Scientist: The target is a DUF4296 domain-containing protein from an Ignavibacteria bacterium: MKLLKYLGIILFAITLSSCSNGKVINDEEKFAALYVDLLISSEKNSGDINRVKSERQKIFSKYEVTPEEYKATLNYYSEKPDRWKEFFDRVNARIVALRKNNKV

The starting design is a 75-residue minibinder: SEEENRRILAEVKKIASGLSPSEIFRLVQEAVAAVDRLSKSGSERAKKGKRLALNILAVLAKPLNEALERQAQGQ

Structure prediction before any mutation:
């Protein structure tokens, strides 16, 4: 049997496996940045559901995060109160930094 | 008391389930600020208050995530 056919089957199987579960994102600063963008978009576009949906998809694409990875990562951070508090400390610090930069 | 704290946590969860993401996040910000202020005191009352504030923060996680999901689905 040809090696190329086996490689094609293996690569296809790997592709199917990679779509099965949400992976926890290890980059805490990246995830905090994503979450802040979601909060800002939610506030800016309150009452315009189509804009909220499109901005959310743009944010997920910007950080290269799937909805499944997002959910898994939120579950990880919310699992313990101290971990969740540390996460929100990062989120608040970023919001403060953005407000200082937006004063211009 | 422990029973009063359980009632507070249940009421917070109930109220938060009907709020927008920005409203829940404001509650989260207040809980974080309370933890920080209460951490500066060594009194027994401050330690108990800090534990309650941390528990409030923990029970807000699920409502906030669900509110963000509802908003993304047009609800």
């Amino acid at each position: 049997m040809k090696l190329l056919k086996y490689l094609g089957i293996i690569l296809f199987a790997i592709t199917l496996s990679s779509c099965s579960n949400g992976k926890v994102i290890n980059d805490e600063e990246k995830f905090a940045a994503l979450y802040v963008d979601l909060l800002i978009s939610s506030e800016k576009n309150s009452g315009d559901i189509n804009r909220v949906k499109s901005e959310r998809q743009k944010i997920f694409s910007k950080y290269e995060v799937t909805p499944e990875e997002y959910k898994a990562t939120l579950n990880y951070y919310s699992e313990k109160p101290d971990r969740w508090k540390e996460f929100f400390d990062r989120v608040n610090a970023r919001i403060v930094a953005l407000r200082k930069n937006n004063k211009v | 008391s422990e029973e009063e704290n359980r009632r507070i946590l249940a009421e917070v969860k109930k109220i938060a389930s009907g709020l927008s993401p920005s409203e829940i996040f404001r509650l989260v910000q207040e809980a974080v600020a309370a933890v920080d202020r209460l951490s500066k005191s060594g009194s027994e009352r401050a330690k108990k208050g800090k534990r309650l504030a941390l528990n409030i923060l923990a029970v807000l996680a699920k409502p906030l995530n669900e509110a963000l999901e509802r908003q993304a689905q047009g609800q």

What does the site look like?

Colleague: It is mostly helical. Nonpolar and aromatic target residues, including Y35, L39, P81, W84, F88, V91 and I95, lie among charged ones such as R56, K85 and D89. Every structure and binding outcome here is predicted from a model of the interface, and none is measured.

Scientist: Replacements are all in the binder, and each mutant is compared with the reference, the best design so far. What about F25D, in helix 2?

Colleague: The starting design has no reliable placement on the target, so F25 has no assignable partners. The predicted effect is negative. The mutant is also unplaced, leaving no contacts to explain why.

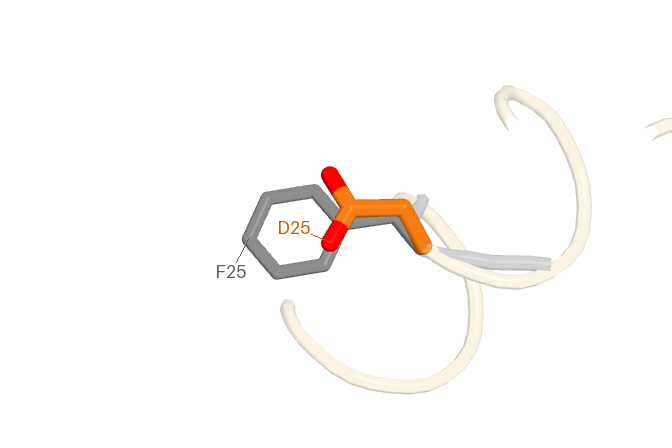
F25D, with the old binder overlaid on the new pose, shows the old side chain in gray and the new in orange, while target residues, blue elsewhere, are too distant to draw. Dashes in these pictures mark polar contacts in a single prediction; only those that persist from model to model count as bonds in the text.

Scientist: And D36E, a longer acid in the same helix?

Colleague: D36's partners are likewise unknown. This has a negative predicted effect, and the binding mode stays uncertain.

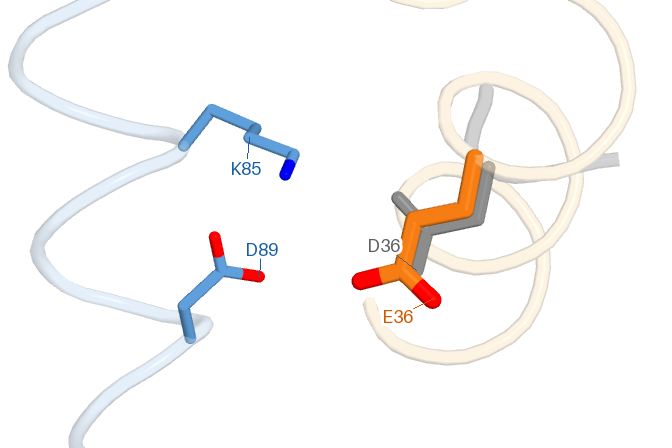
D36E with target K85 and D89.

Scientist: What does A61L+N65K+E69R do in helix 3?

Colleague: With no dependable contacts to start from, the prediction is negative. The added bulk and positive charge produce no settled pose.

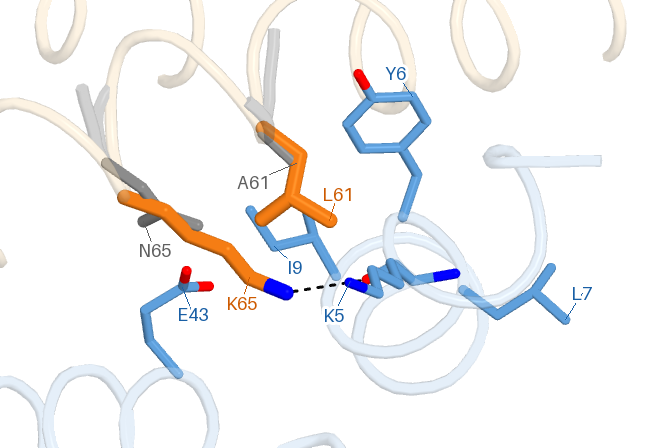
N65K and A61L with target K5, Y6, L7, I9 and E43, the old binder overlaid on the new pose.

Scientist: How about L68N, also in helix 3?

Colleague: A leucine with unknown partners becomes a polar amide, and the predicted effect is negative. Asparagine may weaken the helix, but there is still no trustworthy interface to inspect.

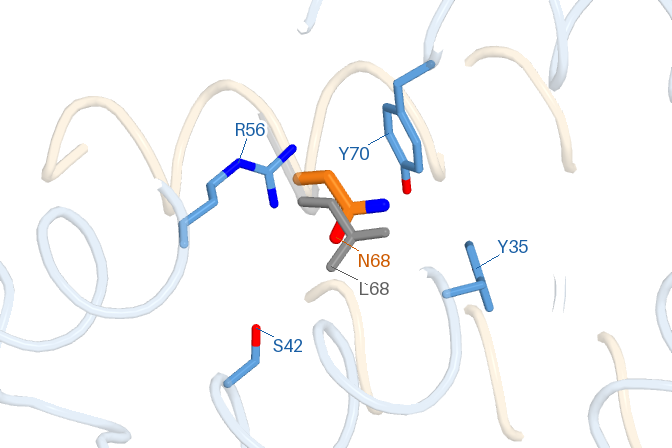
L68N with target Y35, S42, R56 and Y70.

Scientist: What about E30K+S41G+E66Q?

Colleague: These sit in helix 2, the following loop and helix 3, with no assignable contacts beforehand. The predicted effect is positive, making this the reference. The binder now has a defined pose, though none of the new residues consistently touches the target. Altered charge or loop flexibility might help, but their contributions cannot be separated.

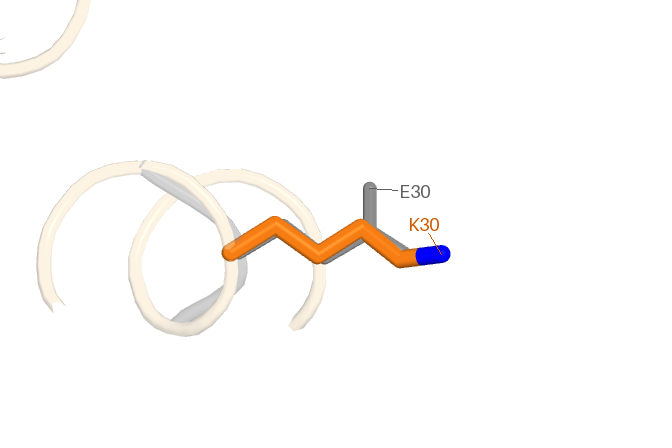
E30K, with no target residue near enough to draw.

Scientist: From there, what happens with L54N+L64R+A72L in helix 3?

Colleague: L54 rests against target P81 and K85, L64 against Y35 and F88, and A72 grazes V52, K53 and R56. The predicted effect is strongly negative, and the pose becomes unreliable. Replacing two interface leucines with polar or charged residues probably spoils their packing, though the larger residue at 72 could contribute.

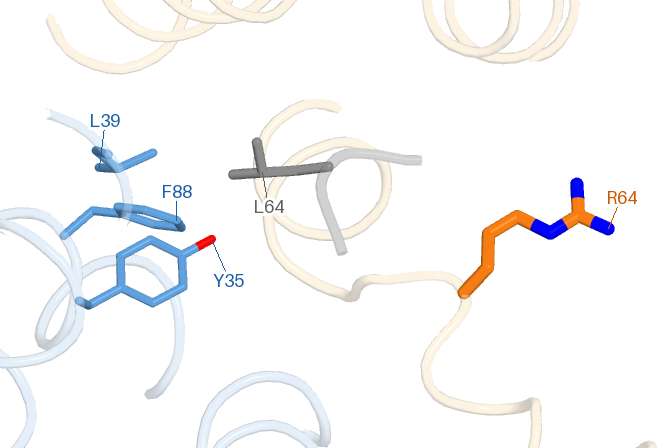
L64R with target Y35, L39 and F88, the mutant overlaid on the earlier pose.

Scientist: And the charge reversal R37E, in helix 2?

Colleague: R37 has no lasting contact with the target. The prediction comes out negative. E37 has none either, so contacts do not explain it.

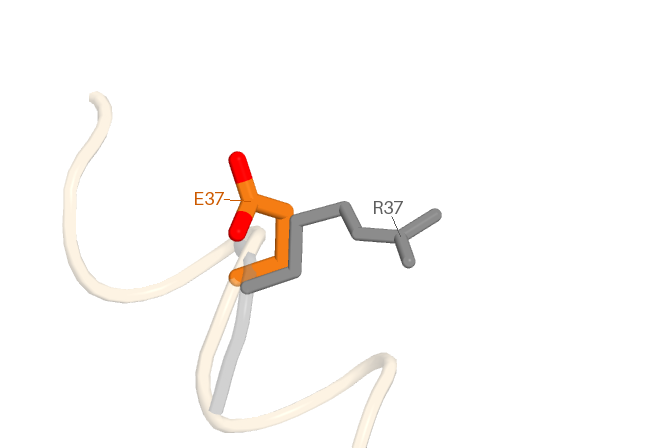
R37E, with no target residue within drawing range.

Scientist: What does E69L do in helix 3?

Colleague: E69 forms a salt bridge with target R56. Replacing it has a positive predicted effect, and the mutant becomes the reference. L69 lies against target Y70 and K71, while binder L54, A61 and L68 gain contacts with target D82, F88 and L39, respectively. Binder L57 loses a backbone hydrogen bond to target W84, and binder Q71 lets go of target S42. The broader packing plausibly outweighs the lost polar interactions.

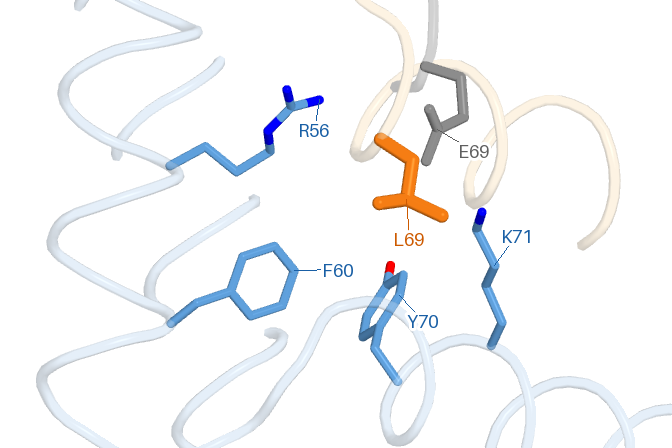
E69L with target R56, F60, Y70 and K71.

Scientist: How does V35H+D36S+A58G fare?

Colleague: In helix 2, V35 touches target K85, and D36 forms a salt bridge with that lysine while lying near the like-charged D89. In helix 3, A58 meets target P81. The predicted effect is large and negative, with no dependable pose left. Disturbed contacts around K85 and a helix loosened by glycine are both possible causes.

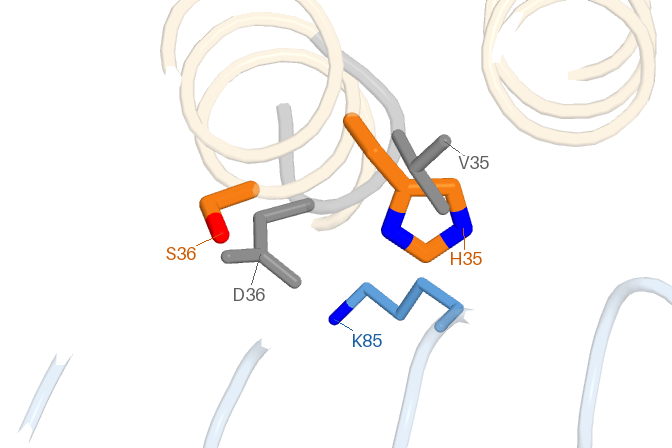
V35H and D36S with target K85.

Scientist: What about R37E on the reference that now carries L69?

Colleague: R37 still has no steady target partner. This time the predicted effect is about neutral, and the reference stays. E37 finds no partner either, so its earlier penalty may depend on the surrounding sequence or reflect variation in the prediction.

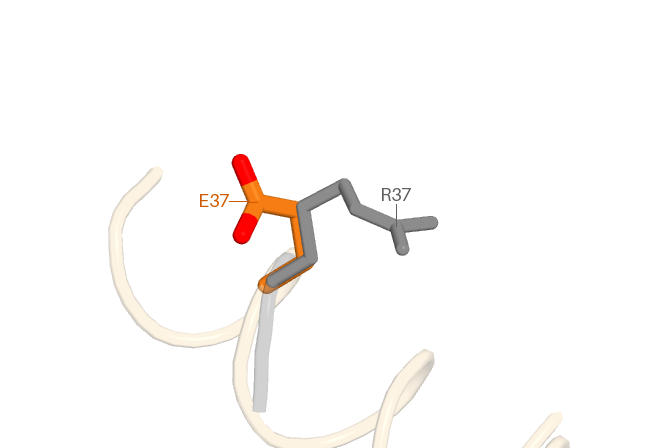
R37E, with no target residue close enough to show.

Scientist: And V32I+L68M+L69E?

Colleague: V32, in helix 2, leans on target K85. L68 meets target Y35, L38 and L39, and L69 meets Y70 and K71. The prediction is strongly negative. I32 touches target F88, M68 keeps the leucine's partners, and E69 recovers its salt bridge to R56. But the pose shifts, separating binder L54, L57 and A61 from target D82, W84 and F88, respectively. That lost packing probably matters, though no single replacement can be blamed.

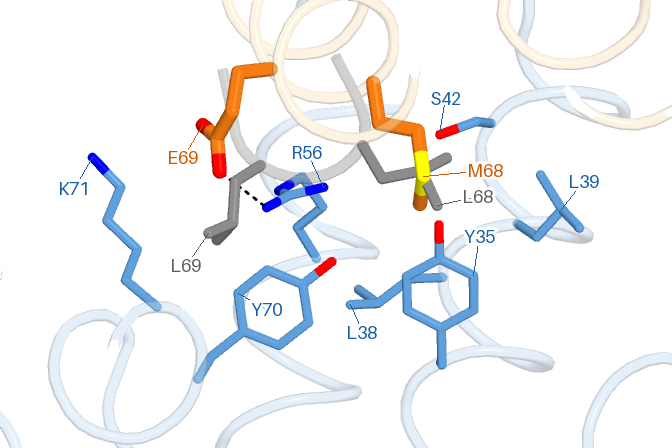
L68M and L69E with target Y35, L38, L39, S42, R56, Y70 and K71, the old binder overlaid on the new pose.

Scientist: What about V32A+E44P+L68M?

Colleague: V32 and L68 start with those same partners, and E44, early in helix 3, has no regular one. A large negative effect is predicted. A32 touches target K85 and F88, while M68 keeps L38 and L39 but loses Y35. Binder Q29 reaches target F88, and binder L57 regains its backbone hydrogen bond to W84. However, binder L57, A61 and L64 all leave F88, which suggests that helix 3 needs to cover this ring.

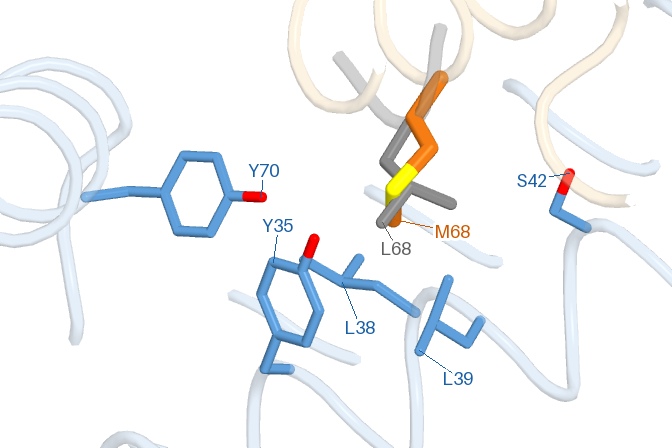
L68M with target Y35, L38, L39, S42 and Y70.

Scientist: What does P63N do?

Colleague: P63 sits within helix 3 and has no steady target contact. The predicted effect is strongly positive, and this becomes the reference. N63 also stays off the target, but binder L64 gains target L39, and binder Q71 again touches target S42 and hydrogen-bonds to its backbone. Binder L69 loses target Y70 and K71. Proline lacks the backbone hydrogen that helices use for bonding, so removing it may let this helix seat better.

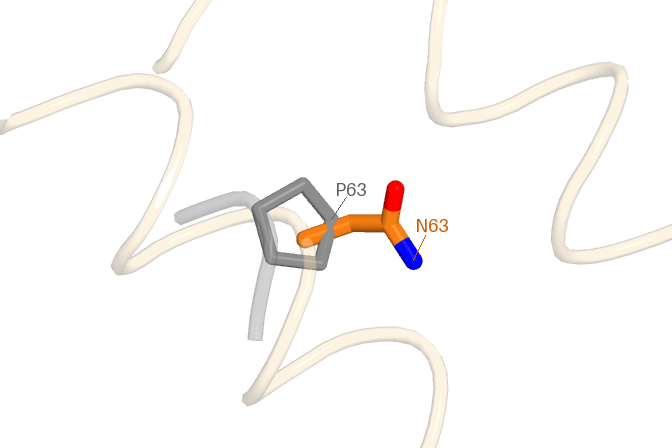
P63N, with no target residue near enough to appear.

Scientist: And D36N?

Colleague: D36 pairs with target K85 but lies close to target D89. The predicted effect is roughly neutral, so the reference keeps D36. N36 hydrogen-bonds to K85, and relief from repulsion may offset the lost salt bridge.

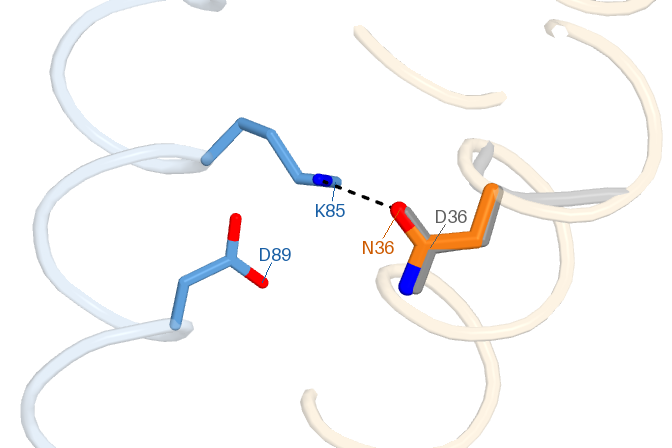
D36N with target K85 and D89.

Scientist: How about F25N+V32D+A72P?

Colleague: F25 nestles among target L39, F88, V91 and I95. V32 touches target K85, and A72 brushes V52, K53 and R56. Here the predicted effect is strongly negative. N25 retains only L39. D32 touches K85 and forms a salt bridge with it, and hydrogen-bonds to target N92, but sits near the acidic D89. P72 meets target I49 and K53.

Binder S22 gains target E43, and binder L68 gains L38 and a backbone hydrogen bond to R56. Meanwhile, binder L64 loses target L39 and F88, and Q71 loses its bond to the S42 backbone. The new polar contacts apparently cannot make up for the lost nonpolar packing, and the proline may also distort helix 3.

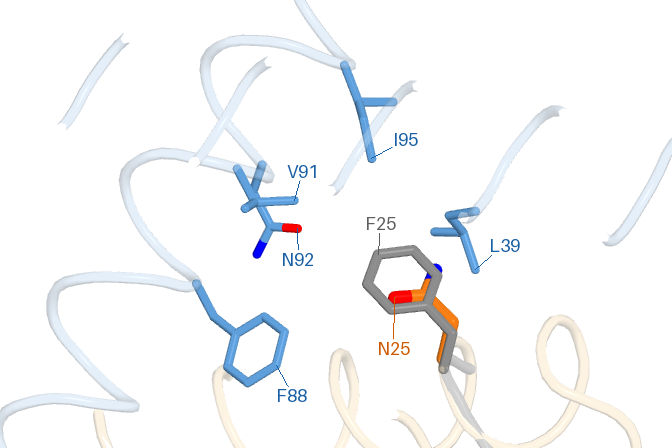
F25N with target L39, F88, V91, N92 and I95.

Scientist: What happens with L57E+A61I+L68Y?

Colleague: Along helix 3, L57 contacts target W84, K85 and F88, A61 contacts W84 and F88, and L68 contacts Y35. The prediction is negative by a wide margin, and the binder has no reliable placement. Burying a charge beside aromatic rings, crowding the interface with larger side chains, or both could account for it.

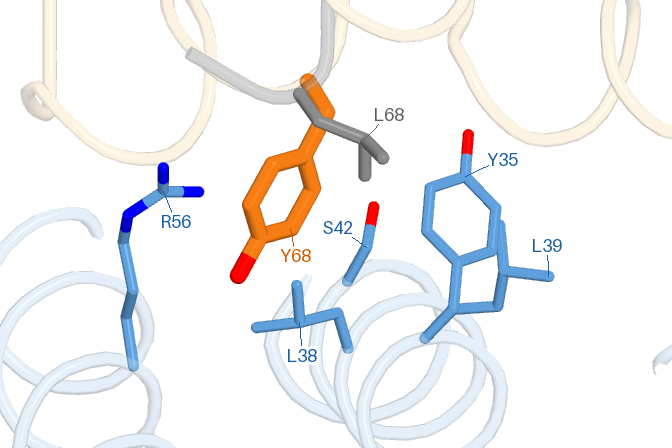
L68Y with target Y35, L38, L39, S42 and R56, the mutant overlaid on the earlier pose.

Scientist: And G74N, in the binder's tail?

Colleague: G74 only skims target I49. The predicted effect is essentially neutral, leaving the reference unchanged. N74 makes no lasting contact, so this position probably contributes little.

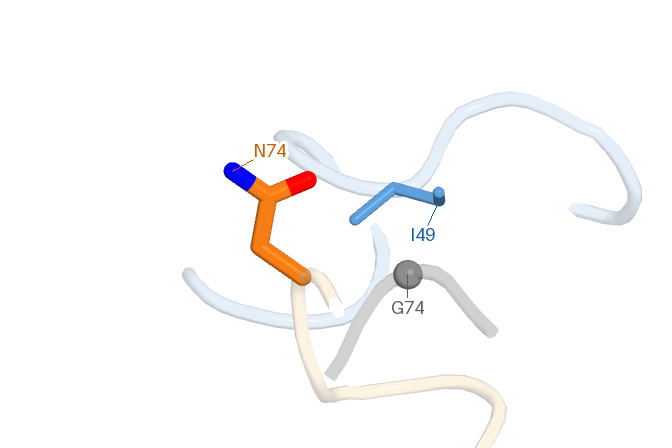
G74N with target I49.

Scientist: Which design is best overall?

Colleague: The one carrying E30K+S41G+P63N+E66Q+E69L. The predicted effect relative to the start is strongly positive, and the interface is modelled with confidence. Its sequence is: SEEENRRILAEVKKIASGLSPSEIFRLVQKAVAAVDRLSKGGSERAKKGKRLALNILAVLAKNLNQALLRQAQGQ

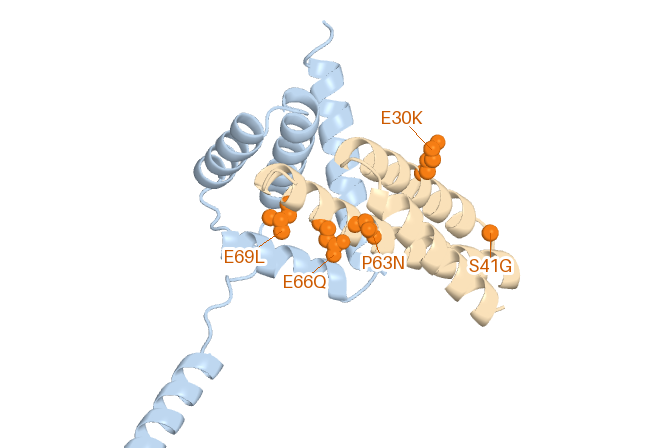
The whole final complex, with the target pale blue, the binder pale orange and side chains that differ from the start as orange spheres.

Scientist: So what does this target want from a binder?

Colleague: The predictions favor a largely nonpolar face spread over two helices. On binder helix 2, aromatic F25 covers target L39, F88, V91 and I95, compact V28 meets F88, and V32 and V35 lie against K85. On helix 3, leucines 54, 57, 64 and 68 and the small alanines 58 and 61 span the target from P81 and W84 across F88 to Y35 and L39.

Polar side chains complete the modelled interface. Binder position 36 can offer target K85 either aspartate or asparagine, while binder N65 and Q71 hydrogen-bond to target Y35 and S42, respectively. Positions without steady contacts matter too: asparagine is favored over proline at 63, and the pose first appears with K30, G41 and Q66 together. Leucine is favored over glutamate at 69, although its own contacts do not persist.

The predictions argue against proline in the middle of helix 3, polar or bulkier residues on the nonpolar face, and changes that pull helix 3 off target F88. Those last two cautions rest mainly on combined replacements, so they apply more firmly to the face as a whole than to any one position.